# Mutations in a minibinder against an archaeal HypC/HybG/HupF chaperone

The target is a HypC/HybG/HupF family hydrogenase formation chaperone from Archaea.

Target sequence: MCLAYPGKVVELKNKGAVALVDYGNQQREASNVLMHAKPGQWVLVQQKVIVQTLSKKEALESLDAWSEAAKEETKES

Starting minibinder: NVERHISMIERARRELGLPPPSELELLRYRILFSAVDEKLRRGEKEMALQFLLKYGGRRYALIMKITRSSSRIYIYDANKGRIIRIMNFNLN

The two are predicted to dock like this:
Amino acid sequence: MCLAYPGKVVELKNKGAVALVDYGNQQREASNVLMHAKPGQWVLVQQKVIVQTLSKKEALESLDAWSEAAKEETKES
Amino acid sequence: NVERHISMIERARRELGLPPPSELELLRYRILFSAVDEKLRRGEKEMALQFLLKYGGRRYALIMKITRSSSRIYIYDANKGRIIRIMNFNLN
């Protein structure tokens, strides 16, 4: 399953082409060649690529969206 | 396939009264849906993507769940804090 959770950029590597992203319980590298995010920014990572930069509000909305969709799937069962 | 999934997003955006995707948005969609198609071909049972959209003061998240035979879009309205629409598509 593709992981599409918001995380926070904690450092840049490879002259900015790679970002280390912190999800709270773990950190993972992601490609930064599309969005050029900076340390301290919230980002949405999909397929190991940063595809969007986010405000903190947008990061919380992303998490809430996943939670609400999961509730809808539970109702279907 | 990639173009079918893009069409599903375009339809969801139209239902919300949002403009069509920009060229940059289309490039991002093609990158993501190509990766989805590859992973499903290699044996993944289901892939999930999220797209955050805003227009004026309206803020939405599209959560798209894709198998080899189906696609589903959950539309989350961030202003209301709830899912407002579920769209189902048959890929067969």

All structures and outcomes here are computed predictions, and none has been checked by experiment.

## The binder's sheet and the target's C-terminal helix

The first mutant is M47E+S70R. M47, in the binder's first strand, rests against target C2, while S70 in the third strand has no steady target contact. The pair is predicted to destabilize the complex severely. No reliable bound arrangement emerges, so a penalty for replacing a nonpolar contact with a charge is only a possibility.

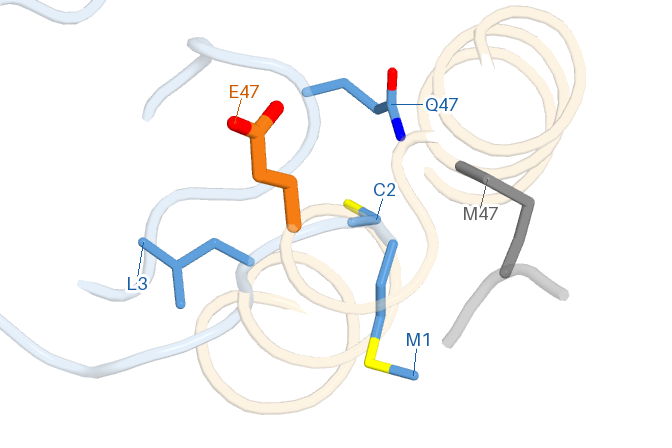
M47E superimposed on the earlier design's pose near target M1, C2, L3 and Q47, with the old side chain gray, the new one orange and target residues blue. Only one of the repeated predictions is pictured each time, with dashes for its possible hydrogen bonds; the text counts only contacts that most of the models share.

In E46S+Y74R, binder loop residue E46 starts near the like charge of target E73. Y74, in the third strand, lies across target A69, E72 and E73 and hydrogen-bonds to E73. This mutant comes out far behind in the prediction, also without a dependable pose. Losing the aromatic ring may outweigh any relief of charge repulsion.

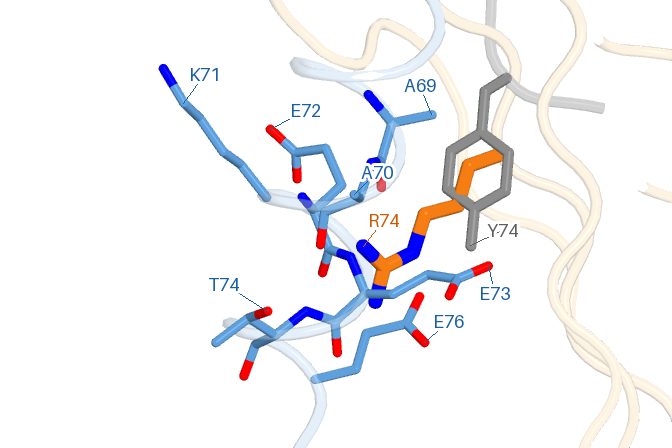
Y74R superimposed on the earlier design's pose, with target A69, E72, E73 and E76 among the residues drawn.

A48S alters a first-strand alanine that touches target W66. It is expected to enhance affinity and becomes the working design. Serine keeps the W66 contact, and the binder's second helix gains contacts, L24 with target L34 and M35, and R28 with target V51. The hydroxyl forms no evident bond to the target, so the benefit may come from a subtle change in how the binder sits.

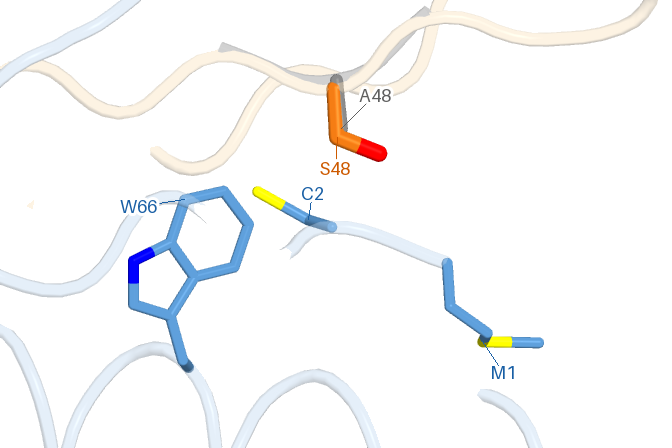
A48S beside target M1, C2 and W66.

L52D changes a first-strand leucine that nestles against target L44, L54 and S62 and makes a backbone hydrogen bond to target Q52. The result is a much poorer predicted binder. Aspartate hydrogen-bonds to Q52 but gives up the packing. Although binder Q50 gains contacts with target L44 and W66, binder L24 and L27 leave target L34. A carboxylate is probably costly in a site lined by leucines.

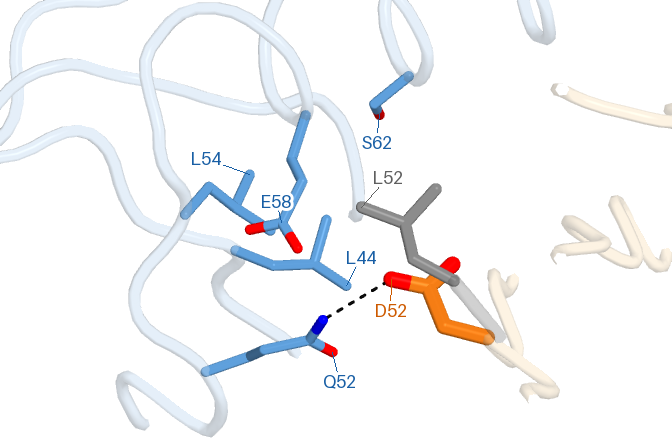
L52D with target L44, Q52, L54, E58 and S62.

A12I+Y74R combines a first-helix position that has no steady target contact with the tyrosine covering target A69, E72 and E73. Predicted affinity falls sharply. R74 keeps A69 and forms a salt bridge with E72, but no longer lies against E72 and E73, and binder I83 and I86 lose contacts along the same target helix. A salt bridge seems a poor substitute for the ring's broad surface, though I12, still away from the target, could also disturb the binder's fold.

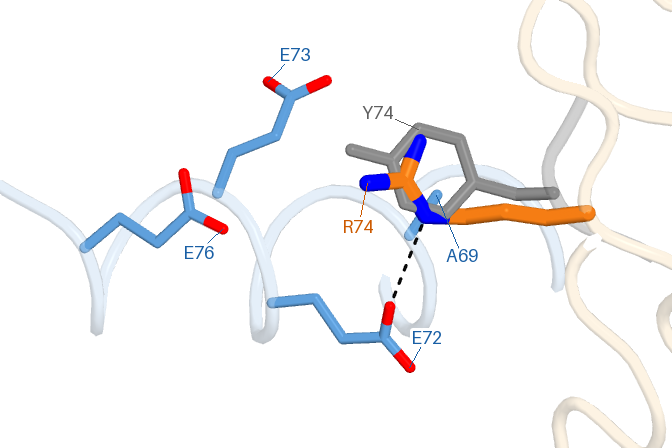
Y74R facing target A69, E72, E73 and E76.

## The second helix and the patch around target L34 and V51

In R28F+I63L, second-helix R28 begins against target V51 and Q52, with a hydrogen bond to the V51 backbone. Second-strand I63 contacts target A65, W66 and A69. The mutant is predicted to destabilize the complex strongly. F28 retains only the packing with V51, L63 loses A69, and binder L24 and L27 slip off the target's L34/M35 loop. Either a bulky ring at 28 or altered branching at 63 could spoil the fit.

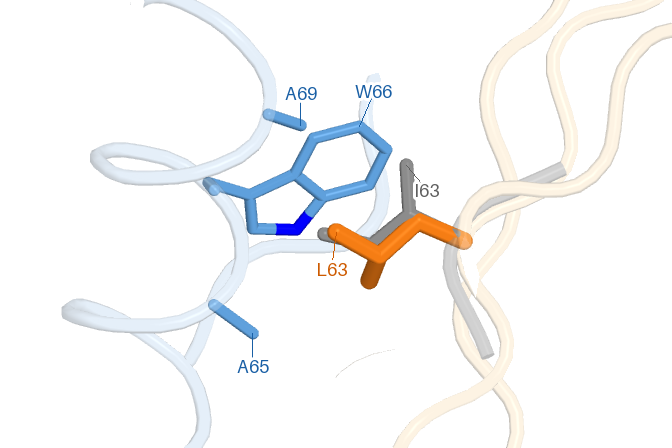
I63L next to target A65, W66 and A69.

R28W+R72Y replaces the same arginine along with third-strand R72, which forms a salt bridge with target E76. It is expected to reduce affinity greatly. W28 only grazes target V51, Y72 has no steady partner, and binder L24 and L27 again lose the L34/M35 loop. The repeated pattern suggests that aromatics at 28 unseat the helix, although the missing salt bridge may contribute.

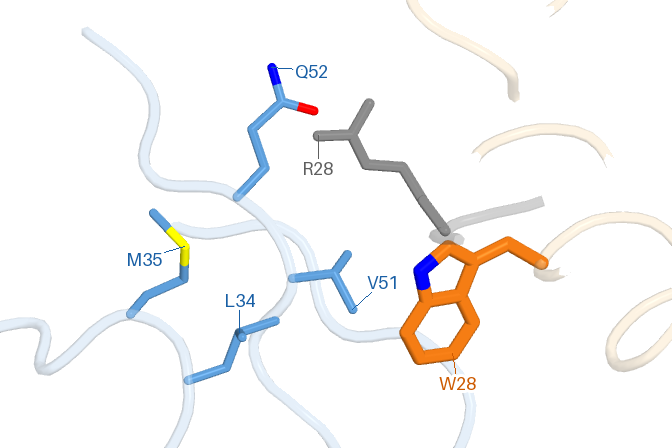
R28W near target L34, M35, V51 and Q52.

N1H+R28T changes the binder's N-terminal residue, which has no steady target contact, and the arginine beside target V51 and Q52. The pair comes out ahead in the prediction, and both mutations join A48S in the working design. T28 gives up the backbone hydrogen bond and Q52 but touches target L34 and V51, while binder K65 gains packing against target E73. A short, branched side chain plausibly fits this nonpolar patch well. H1 stays clear of the target, but its share of the gain is not isolated.

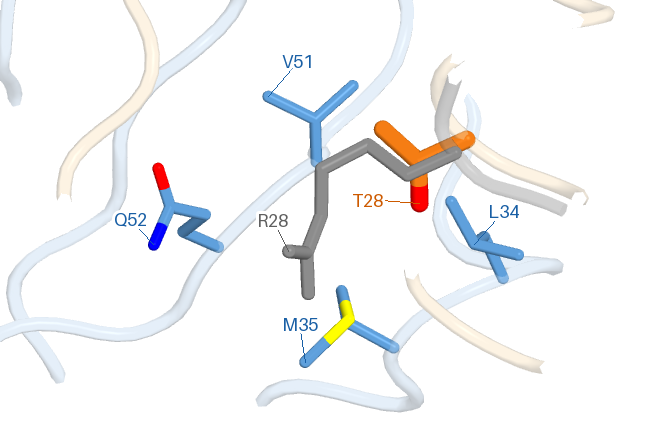
R28T with target L34, M35, V51 and Q52.

T28R+S48A removes the threonine touching target L34 and V51 and the serine touching target W66, restoring the starting residues at both positions. It is a far poorer predicted binder, with no trustworthy pose. Since H1 remains, histidine alone appears unable to sustain the improvement.

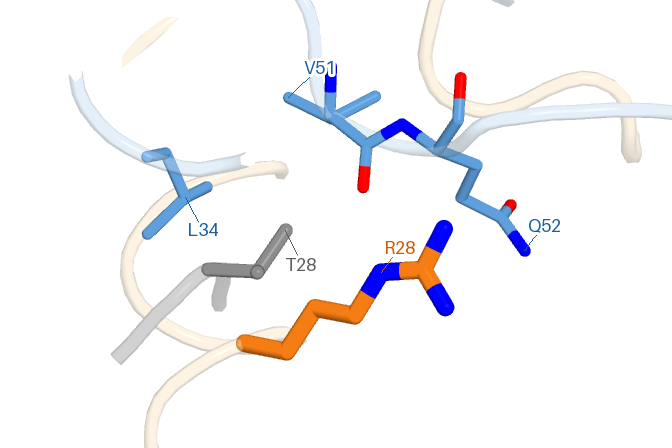
T28R superimposed on the earlier design's pose beside target L34, V51 and Q52.

## The periphery of the interface

S71A alters a third-strand serine with no steady target contact. Predicted affinity is essentially unchanged, and the mutation is not retained. Alanine likewise stays clear of the target, so the hydroxyl appears dispensable.

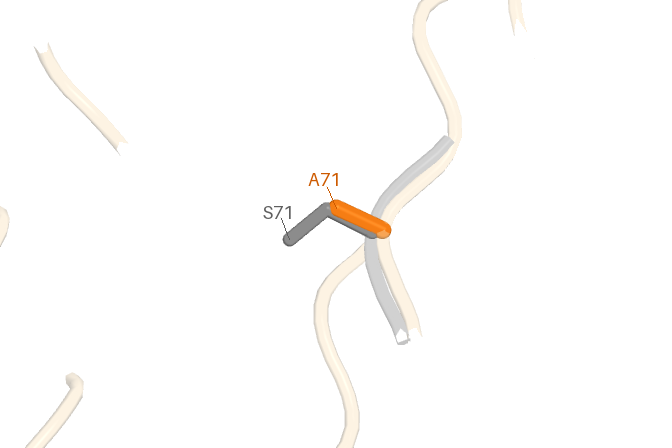
S71A, with no target residue close enough to draw.

S69D+N88D places acids in a binder loop and the fourth strand, where neither original residue steadily touches the target. The mutant comes out level in the prediction and is set aside. Neither aspartate makes contact, though binder K65 loses its packing against target E73. The charges are probably too remote from the target's acidic helix to matter.

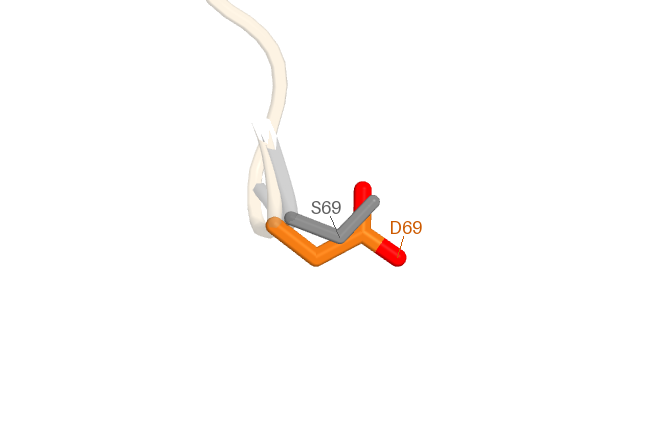
S69D, with no target residue within drawing range.

L24K+A78K replaces the second-helix leucine lying against target L34 and M35 and a loop alanine touching target E61. The pair is predicted to destabilize the complex. K24 merely brushes its partners, and binder I31 loses target L34. K78 touches E61 without forming a salt bridge. Placing a charge on the nonpolar patch is a likely cost, though K78 may share the blame.

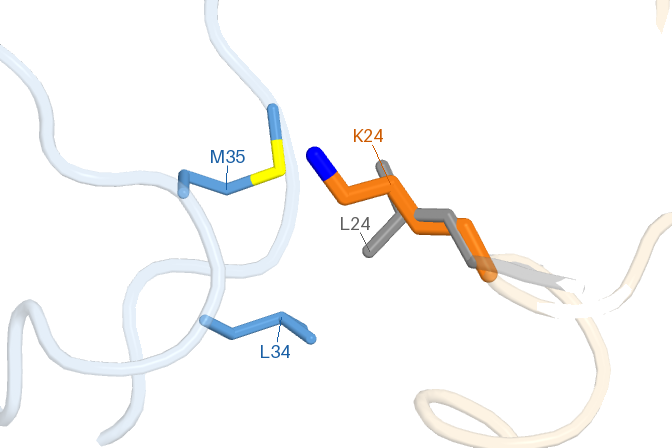
L24K beside target L34 and M35.

S69D+I75V pairs the loop mutation with a shorter third-strand side chain, both at positions without steady target contacts. No appreciable change in affinity is expected, and the working design stands. Neither new residue reaches the target, consistent with tolerance at both sites.

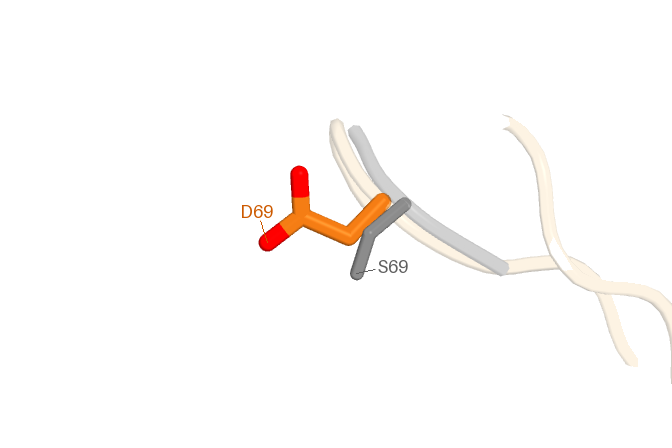
S69D, shown without target residues because none lies nearby.

## Contacts along the target's helix and strands

In K54Y+A78R, first-strand K54 initially forms a salt bridge with target E58, and binder A78 touches target E61. This is a poorer predicted binder. Y54 has no steady contact, whereas R78 forms salt bridges with both E58 and E61. New ion pairs evidently need not repay the loss of an existing one, perhaps because immobilizing a long, exposed side chain has its own cost.

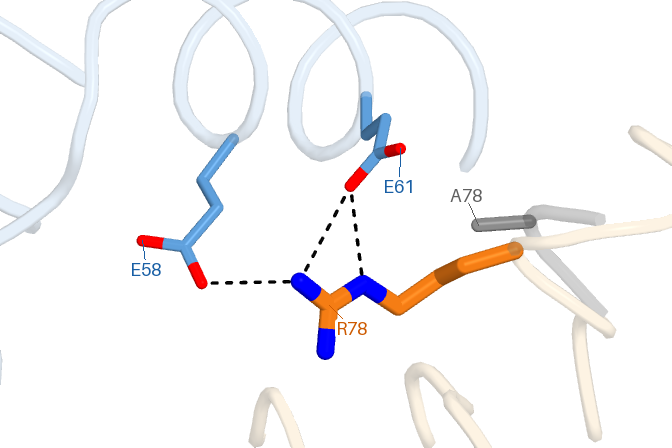
A78R with target E58 and E61.

T28K+Y74K puts lysines in place of the threonine against target L34 and V51 and the tyrosine across target A69, E72 and E73. A large drop in affinity is predicted. K28 keeps its partners and adds a hydrogen bond to the V51 backbone. K74 touches only A69, hydrogen-bonding to its backbone, and binder L24 loses target M35. As with arginine, lost coverage at 74 is a plausible cause, but the lysines' effects cannot be separated.

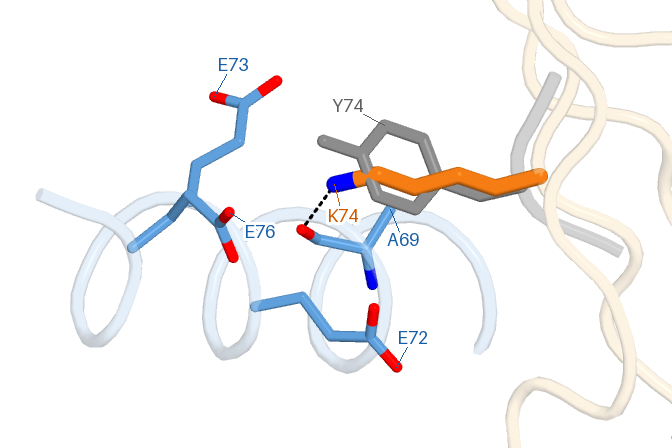
Y74K facing target A69, E72, E73 and E76.

L24Y+Q50K changes the leucine against target L34 and M35 together with first-strand Q50. This glutamine makes a backbone hydrogen bond to target Q46, hydrogen-bonds to the side chain and backbone of target S62, and lies against S62 and W66. The mutant finishes far behind in the prediction and yields no credible pose. Lysine cannot both donate and accept hydrogen bonds as an amide does, and tyrosine may crowd the loop, but both explanations remain conjectural.

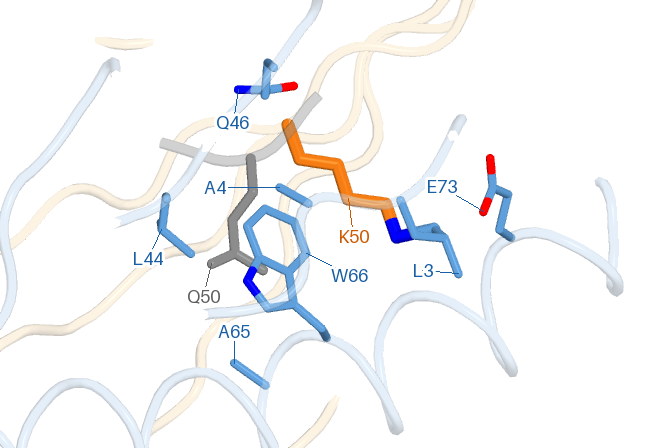
Q50K among target L3, A4, L44, Q46, A65, W66 and E73.

I31N+L49M alters second-helix I31, which touches target L34, and first-strand L49, which touches target Q46. The combination is expected to reduce affinity. M49 preserves its contact, but N31 has no steady partner, and binder L24 and T28 also lose L34. This points to the polar residue at 31 loosening the nonpolar cluster, without ruling out an effect of methionine.

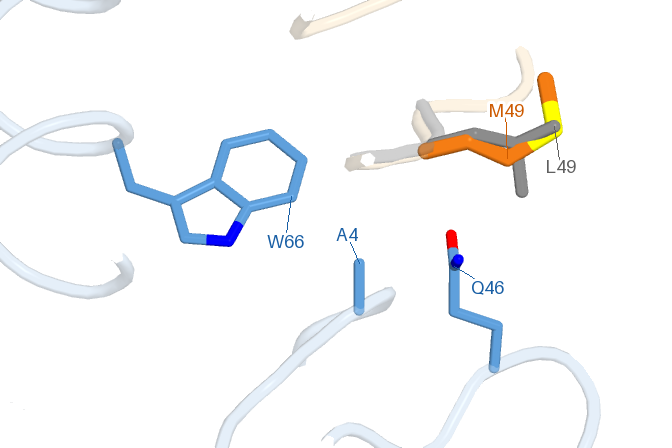
L49M with target A4, Q46 and W66.

I75V alone trims the third-strand isoleucine that has no steady target contact. It ties with the working design in the prediction and is not adopted. Valine also makes no contact, and binder K65 loses packing against target E73 with little apparent consequence. Both side chains are β-branched and should suit a strand.

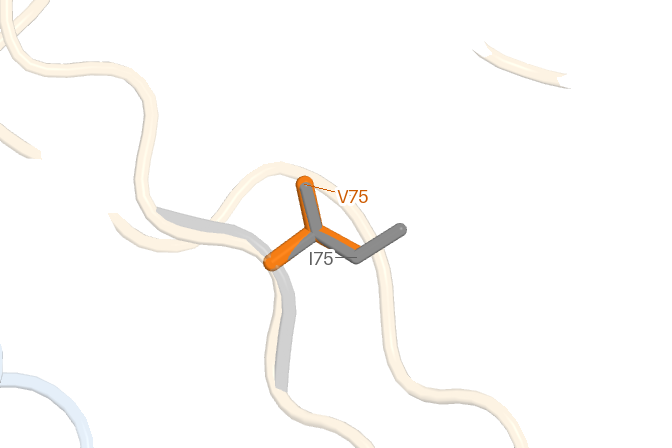
I75V, with no target residue near enough to show.

R59A+K65N removes second-strand charges: R59 lies against target E61 and K65 against target E73, each forming a salt bridge. The mutant is predicted to destabilize the complex. A59 scarcely reaches E61, and N65 keeps only a hydrogen bond to E73. Reduced charge complementarity with the acidic helix is the likely reason.

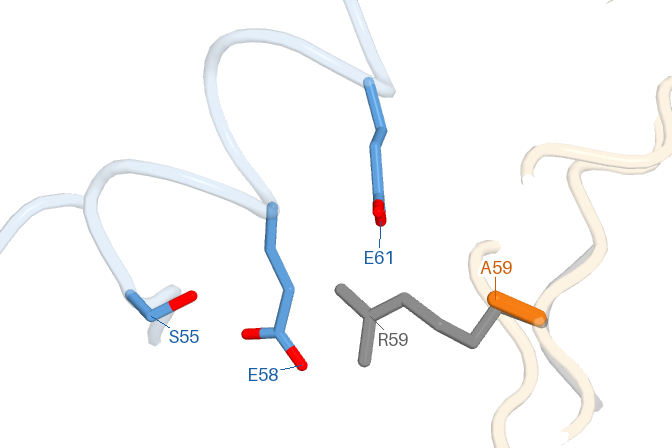
R59A beside target S55, E58 and E61.

## The complex as a whole

The best design carries N1H+R28T+A48S. It is a far better predicted binder than the starting design, and its interface is modelled with confidence.

Final sequence: HVERHISMIERARRELGLPPPSELELLTYRILFSAVDEKLRRGEKEMSLQFLLKYGGRRYALIMKITRSSSRIYIYDANKGRIIRIMNFNLN

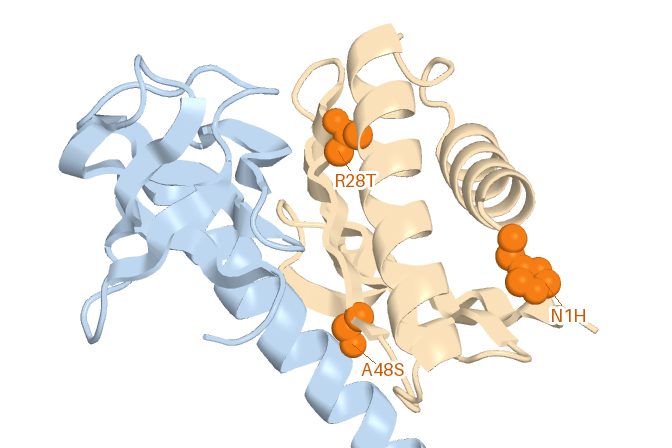
The whole final complex, with the target pale blue, the binder pale orange and the side chains that differ from the start as orange spheres.

The predictions favor a binder whose first strand hydrogen-bonds through its backbone to target Q46 and Q52. On that strand, they favor serine over alanine at 48 beside target W66, an amide at 50 for target S62, and leucine at 52 against target L44 and L54. In the second helix, they favor aliphatic L24, L27 and I31 with compact T28 around target L34, M35 and V51. Binder L32, A35 and K39 meet target Q47, although these positions are untested.

Along the target's C-terminal helix, the predictions favor broad packing from binder I63 and aromatic Y74, accompanied by the untested Y76, I83 and I86. Basic residues at binder positions 54, 59, 65 and 72 pair with target E58, E61, E73 and E76, respectively. Binder positions 69, 71, 75 and 88 tolerate the substitutions tried.

The clearest thing to avoid is an acid at binder position 52. Evidence from paired mutations also argues against aromatic or long basic residues at 24 and 28, a polar residue at 31, and basic replacements at 74 or 78. Even on this acidic target, the predictions favor preserving close packing and existing salt bridges over trading them for new charges.